Mutating a minibinder against an ACT domain-containing protein

The target, an ACT domain-containing protein from Oscillospiraceae (possibly one domain of it): MQMKQLTVFIENRLGRLEEVTETLSAANINIICISLSDTGEYGMLRMIVSQPAAAVDALAASGFSAVLGDVIAVKLPHHFGALKGLSGQLSENGIDIKYMYALTSGENAAIVIKTSDNDKAEAVLSGEHELLSAVDVYNM

The starting binder, 65 residues long: SEIDRMVAEFKRRSKDPEKIEQMEAYVRRLRAEGTEAAERRIKAALRAAILAELFDGDDFELVLN

Predicted starting complex, target first:
Amino acid sequence: MQMKQLTVFIENRLGRLEEVTETLSAANINIICISLSDTGEYGMLRMIVSQPAAAVDALAASGFSAVLGDVIAVKLPHHFGALKGLSGQLSENGIDIKYMYALTSGENAAIVIKTSDNDKAEAVLSGEHELLSAVDVYNM
Amino acid sequence: SEIDRMVAEFKRRSKDPEKIEQMEAYVRRLRAEGTEAAERRIKAALRAAILAELFDGDDFELVLN
Repeated sequence: MQMKQLTVFIENRLGRLEEVTETLSAANINIICISLSDTGEYGMLRMIVSQPAAAVDALAASGFSAVLGDVIAVKLPHHFGALKGLSGQLSENGIDIKYMYALTSGENAAIVIKTSDNDKAEAVLSGEHELLSAVDVYNM
Repeated sequence: SEIDRMVAEFKRRSKDPEKIEQMEAYVRRLRAEGTEAAERRIKAALRAAILAELFDGDDFELVLN
């Protein structure tokens, strides 16, 4: 139960982010959540969007560089310490977390994670954690 | 050409023959159109593939329309 992440590479993070969001809006694509990180000369926008493949196409038409990847969305429990449990469970099974970011919608919260082995991570986590499908995330 | 240089760069970085074939077919198709819009799409796609290999690891998917 994995979902698609959109990654967009931008040379100038300021101003270019606005252009990316305007491009997606014009294509009727919702941005569910966004995380920006810096690689030096390029920024990476990691996003969950309503129509991932259409997003890449619209961005390419405007000259933006984007790819898709698979990520796991895990529902965030109400209490402190839940992330430690998740992290420990993955570590015990030899799975590294490459990155994570928050996905929040009102009273509902989740985290998005990318691991060294998402298929194994999905299997390991599904017993004690609630994993969200793309449909679950879009309806949050 | 710049596109030829970018294709060579992507092929140098990629370990995935299927992605290389996919990109080469895409470049050939859009070059046949011969428009500035097609060239913009080619360069965007090649840059995405090169940067994804470099910064986001080897587990990514190309969308080449």

The binder meets the target with its third helix and the tail that follows. Binder R40 and R41 sit at the end of a target helix, near target D57 and A61. Binder L51, A52 and F55 cover a patch formed by target F9, T39, Y42 and V67. Binder D56, D59 and E61 pair with target R46, K114 and K4, respectively, and the tail runs beside the target strand carrying L68.

All structures here are computer models, and every effect on binding is predicted from them, not measured. Each round mutates the template, meaning the best design so far.

1. The E61->T mutation is predicted to hurt binding. In the binder's tail, glutamate forms a salt bridge with target K4, and both packs against target L68 and shares a backbone hydrogen bond with it. Threonine keeps the L68 contacts but loses the charge pair, though that loss need not be the cause. The starting design remains the template.

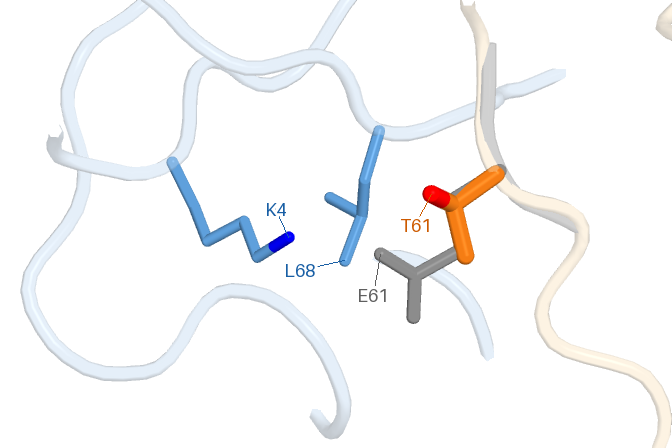
E61->T beside target K4 and L68, with the old side chain gray, the new one orange and target residues blue. Each close-up shows one of several predicted models, with close polar atoms joined by dashes; some don't hold up in repeat predictions, and the text doesn't count them.

2. Against the template, L54->K is predicted to be better. Neither side chain makes lasting contact with the target from this spot on the third helix, so contacts do not explain the gain. Lysine may simply suit a position outside the interface better than a greasy leucine. K54 is carried forward.

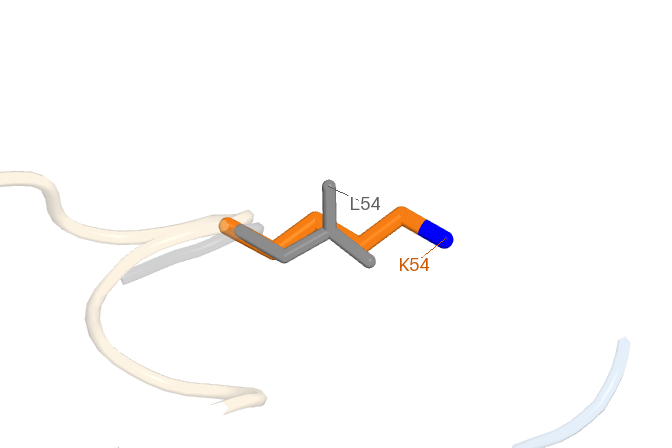
L54->K, with no target residue near enough to draw.

3. R41->N is computed to be strongly unfavorable for binding. Arginine reaches from the binder helix to pair with target D57 and lie against A61, whereas the short, neutral asparagine only grazes target A60 and A61. Binder R40 also loses its hydrogen bond to the target backbone. A new hydrogen bond from binder N65 to target D57 apparently cannot compensate, and R41 stays.

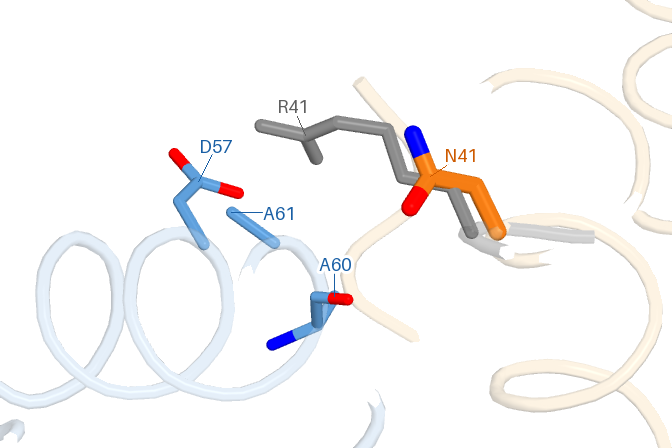
R41->N near target D57, A60 and A61.

4. With L51->W and D56->Y together, the variant is predicted to bind tighter than the template. Tryptophan rests on target F9 and Y42, as leucine did. Further along the helix, tyrosine trades aspartate's salt bridge with target R46 for hydrogen bonds to target T7 and R46, and packs against T7 and V67. Binder R47 meanwhile comes off target Y42. Larger rings plausibly cover this partly nonpolar surface better, but this round cannot apportion the credit. Both mutations enter the template.

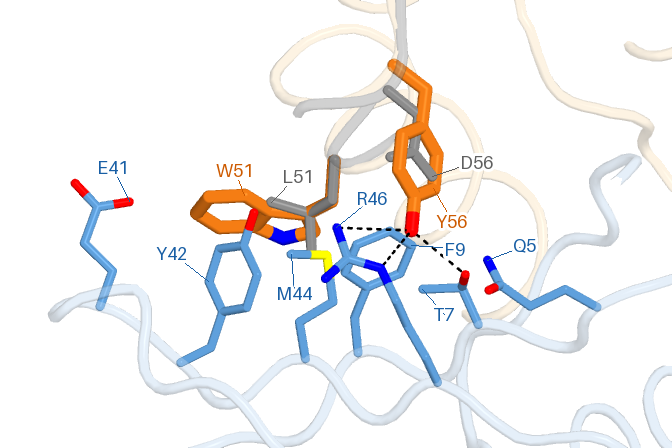
L51->W and D56->Y among target T7, F9, Y42, R46 and their neighbors.

5. The F55->V change is expected to hurt binding badly. In the template, this helix phenylalanine nestles against target T39, Y42 and M44. With valine the binder docks differently, and the new side chain meets target Y99 and K114. A small branched group probably cannot fill the ring's space. The template is unchanged.

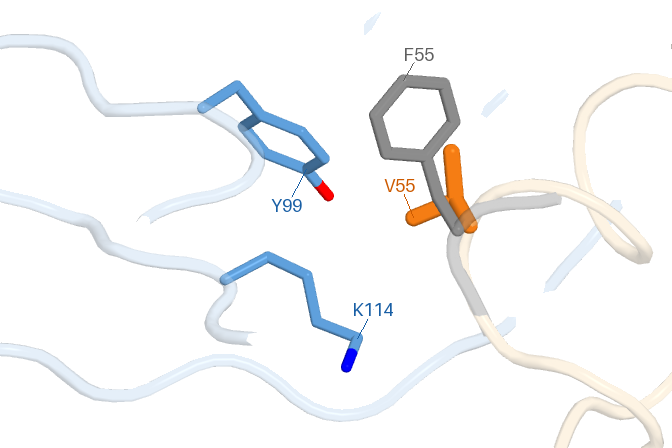
F55->V near target Y99 and K114, with the template overlaid on the variant's pose.

6. Compared with the template, F55->Q is predicted to be far worse. The binder again shifts, leaving glutamine against target Y99, with a backbone hydrogen bond to target K114. Glutamine is longer than valine but polar, which suggests that reach alone cannot hold the original patch. F55 stays.

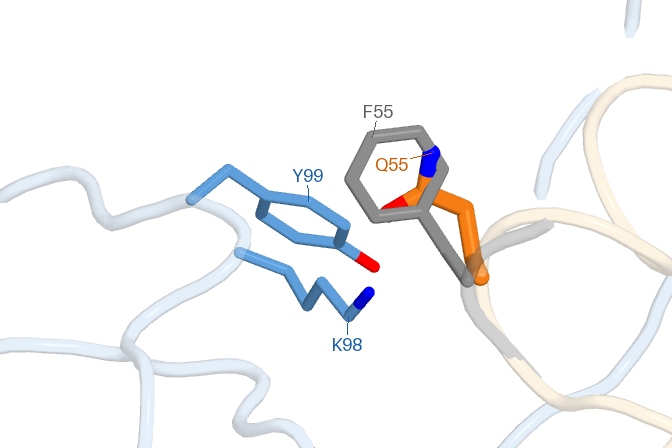
F55->Q near target K98 and Y99, with the template overlaid on the variant's pose.

7. F55->H is modelled as highly unfavorable for binding. The variant cannot be placed reliably on the target, so there are no new contacts to interpret. Histidine's smaller, more polar ring seems a poor substitute for phenylalanine against target T39, Y42 and M44, and it is dropped.

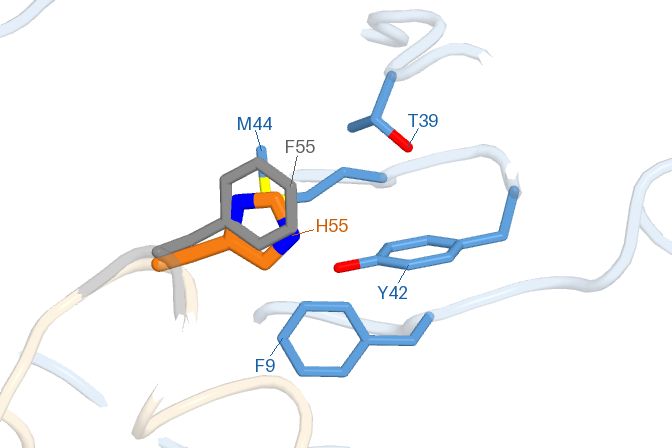
F55->H overlaid on the template's pose, beside target F9, T39, Y42 and M44.

8. The variant with R40->I and Y56->L is predicted to bind about as well as the template. Arginine hydrogen-bonds to the backbone of target A61 and leans on G63, while isoleucine only brushes that stretch. Leucine gives up tyrosine's contacts with target T7, R46 and V67 and settles against F9. Either the lost hydrogen bonds matter little or the new packing offsets them. Neither mutation is kept.

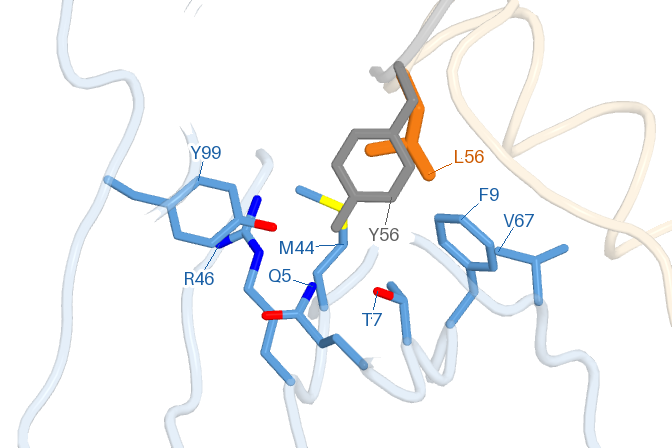
Y56->L among target T7, F9, R46, V67 and their neighbors.

9. The R40->Y change is predicted to weaken binding. Tyrosine finds no stable partner to replace arginine's contacts with target A61 and G63. Isoleucine also lacked the hydrogen bond in round 8, albeit alongside another mutation, so the rigid ring's poor fit may matter as well. R40 stays.

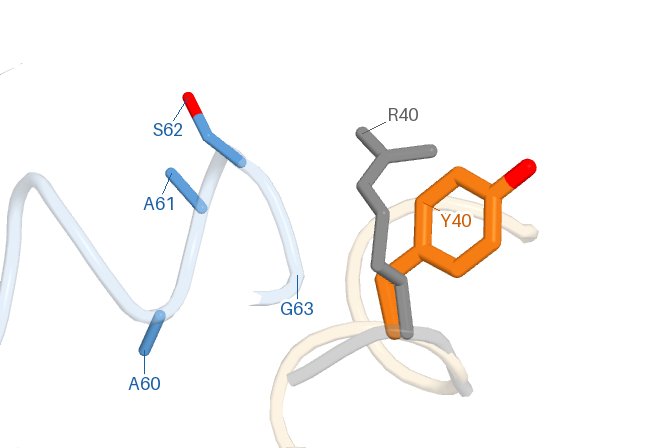
R40->Y beside target A60, A61, S62 and G63.

10. Set against the template, the pair R41->Y and R47->L is computed to be worse. In the template, binder R41 pairs with target D57, and binder R47 hydrogen-bonds to target S65 and the G63 backbone. The variant sits differently, with tyrosine skimming target R16 and G63, and leucine against target F9 and Y42. Losing polar anchors may let the helix move, though neither mutation can be blamed alone. Both are dropped.

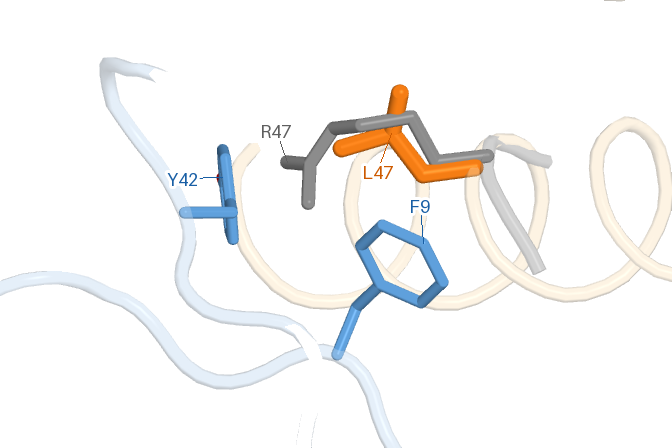
R47->L near target F9 and Y42, with the template overlaid on the variant's pose.

11. K43->S is predicted to be neutral for binding. Neither residue holds a contact with the target, which probably explains the tolerance at this helix position. Binder W51 picks up some packing against target S65 without evident benefit, and the template keeps K43.

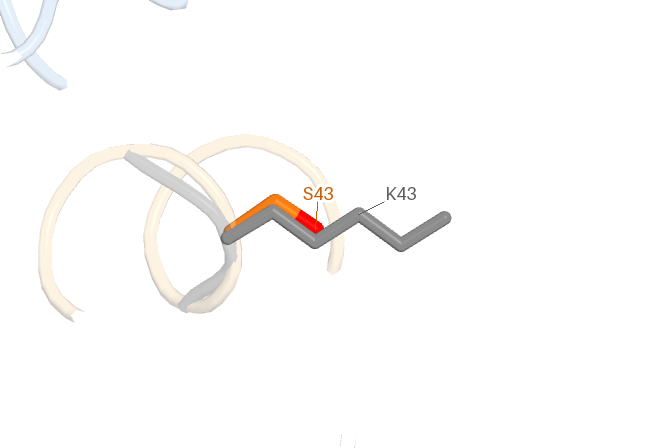
K43->S, with no target residue within drawing distance.

12. With D59->E and F60->Y in the tail, the variant is expected to bind much like the template. The longer glutamate keeps the salt bridge to target K114 and adds one to K98, while tyrosine lies on target V67 as phenylalanine did. Both swaps preserve the side chain's character, and an extra surface salt bridge often adds little because water competes for the charges. The template stands.

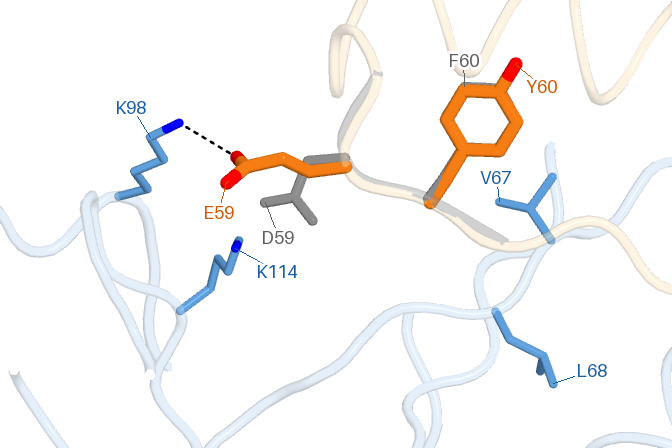
D59->E and F60->Y with target V67, L68, K98 and K114.

13. The K43->M change leaves predicted binding about the same. Methionine makes glancing contact with target S65, where lysine had no steady partner. Together with round 11, this suggests that the position accepts charged, polar and nonpolar residues alike. The mutation is not kept.

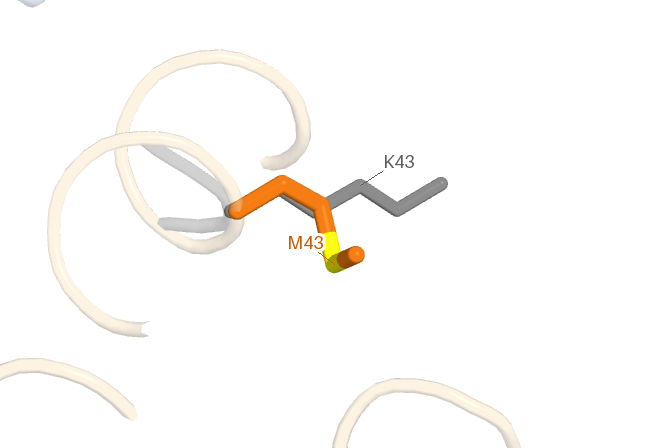
K43->M, with no target residue close enough to show.

14. Relative to the template, E61->S is predicted to be roughly equivalent. Serine keeps the backbone hydrogen bond with target L68 but loses the packing there and the salt bridge to target K4. That bridge therefore looks dispensable, and the contacts do not explain why threonine fared worse in round 1. E61 stays.

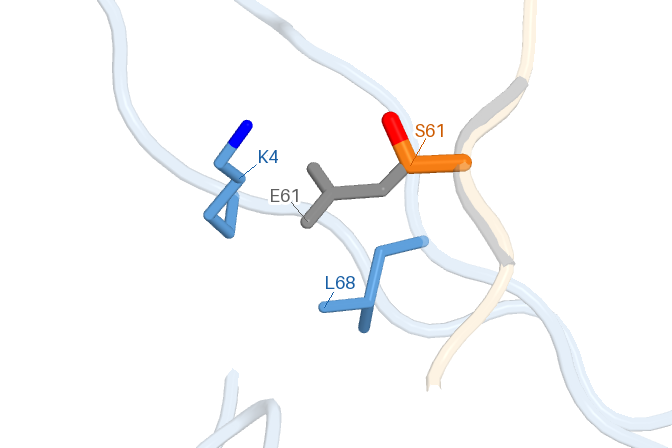
E61->S beside target K4 and L68.

15. Together, D59->S and N65->I are computed to be very unfavorable for binding. Serine scarcely reaches target K114, aspartate's salt-bridge partner. At the binder's tip, isoleucine presses on target D57, which asparagine only brushed. The lost charge pair, a nonpolar group against an acid, or both could be responsible. Neither mutation is carried forward.

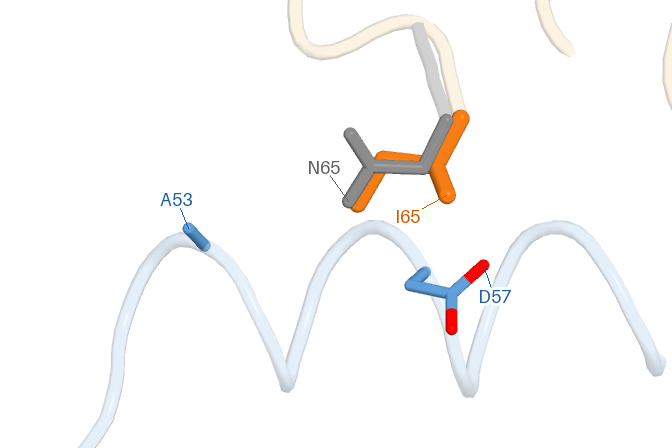
N65->I near target A53 and D57.

16. The variant with F55->M and E61->R is predicted to bind far more weakly than the template. The binder repositions, and methionine lies on target Y99 instead of phenylalanine's patch. Arginine keeps the contacts with target L68 but pairs with target D57 in place of K4. The shift echoes rounds 5 and 6, although the charge reversal may contribute too. The template is retained.

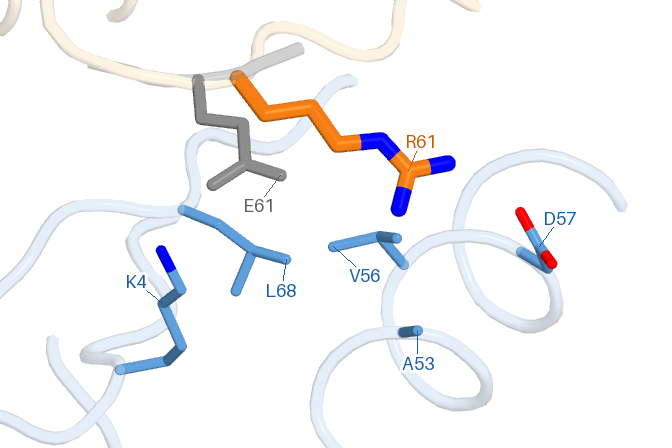
E61->R among target K4, A53, V56, D57 and L68.

17. The F60->K change is predicted to hurt binding severely. Phenylalanine in the tail covers target V67, and the lysine variant yields no trustworthy placement. Since tyrosine was tolerated in round 12, this nonpolar spot probably prefers a ring to a flexible, charged chain. F60 stays.

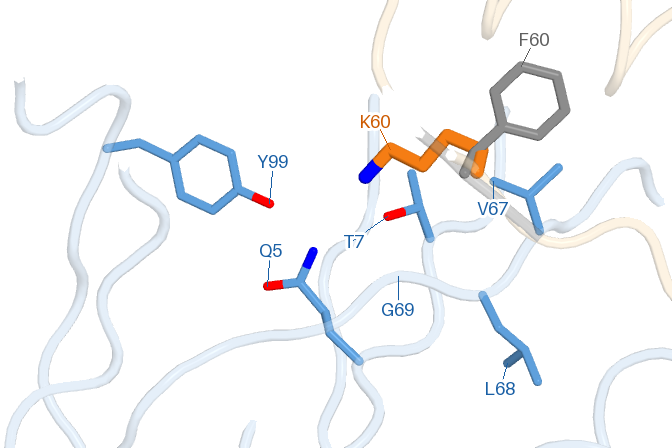
F60->K near target Q5, T7, V67, L68, G69 and Y99.

18. Against the template, the pair W51->L and Y56->L is modelled as about equivalent, and is not adopted. Binder L51 touches target F9 and Y42 as tryptophan did. Binder L56 exchanges tyrosine's contacts for packing on target F9, and binder F55 loses touch with target M44. This variant differs from the template entering round 4 only in having leucine for aspartate at position 56. That suggests the earlier gain owes more to replacing the aspartate than to adding tryptophan.

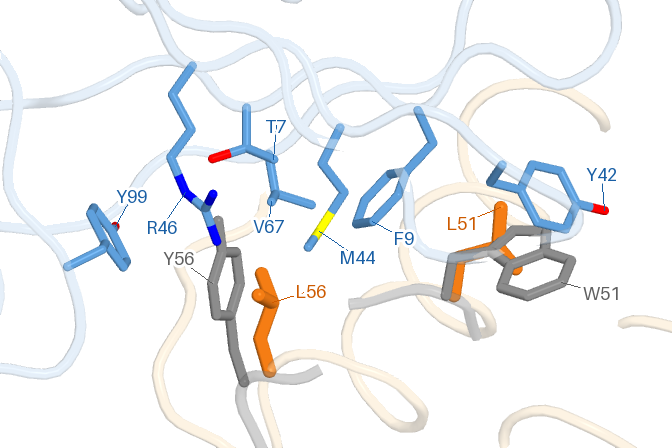
W51->L and Y56->L among target T7, F9, Y42, M44, R46 and their neighbors.

The best design is the template from round 4, which carries L51->W, L54->K and D56->Y and is predicted to bind far better than the start.

Its sequence: SEIDRMVAEFKRRSKDPEKIEQMEAYVRRLRAEGTEAAERRIKAALRAAIWAEKFYGDDFELVLN

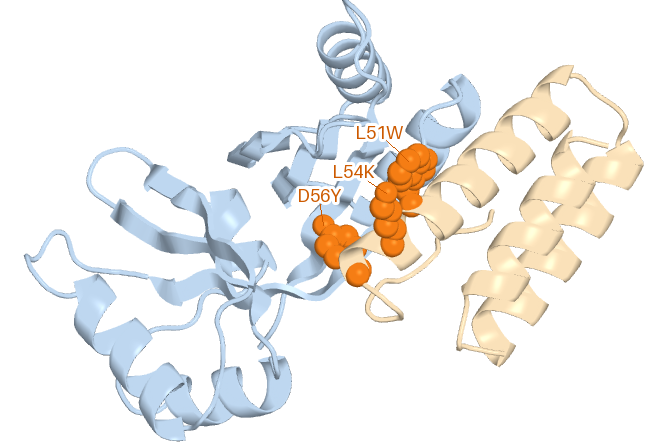
The whole final complex, with the target pale blue, the binder pale orange and the side chains that differ from the start as orange spheres.

The predictions favor a binder with a nonpolar center flanked by charged contacts. At the center, they call for phenylalanine at binder position 55, against target T39, Y42 and M44, and an aromatic ring at binder position 60, over target V67. Binder position 51 accepts leucine or tryptophan, while 56 appears to prefer an uncharged side chain that packs, such as tyrosine or leucine, to aspartate.

On the flanks, they favor binder R41 facing target D57, and arginine over tyrosine at binder position 40. Keeping binder R47 and an acid at 59 also looks prudent, though that evidence comes from paired mutations. Binder position 61 takes glutamate or serine, 43 is permissive, and 54 does better with lysine than leucine despite making no steady contact. The binder changes most worth avoiding are a smaller or more polar residue at 55, lysine at 60 and the loss of arginine at 41.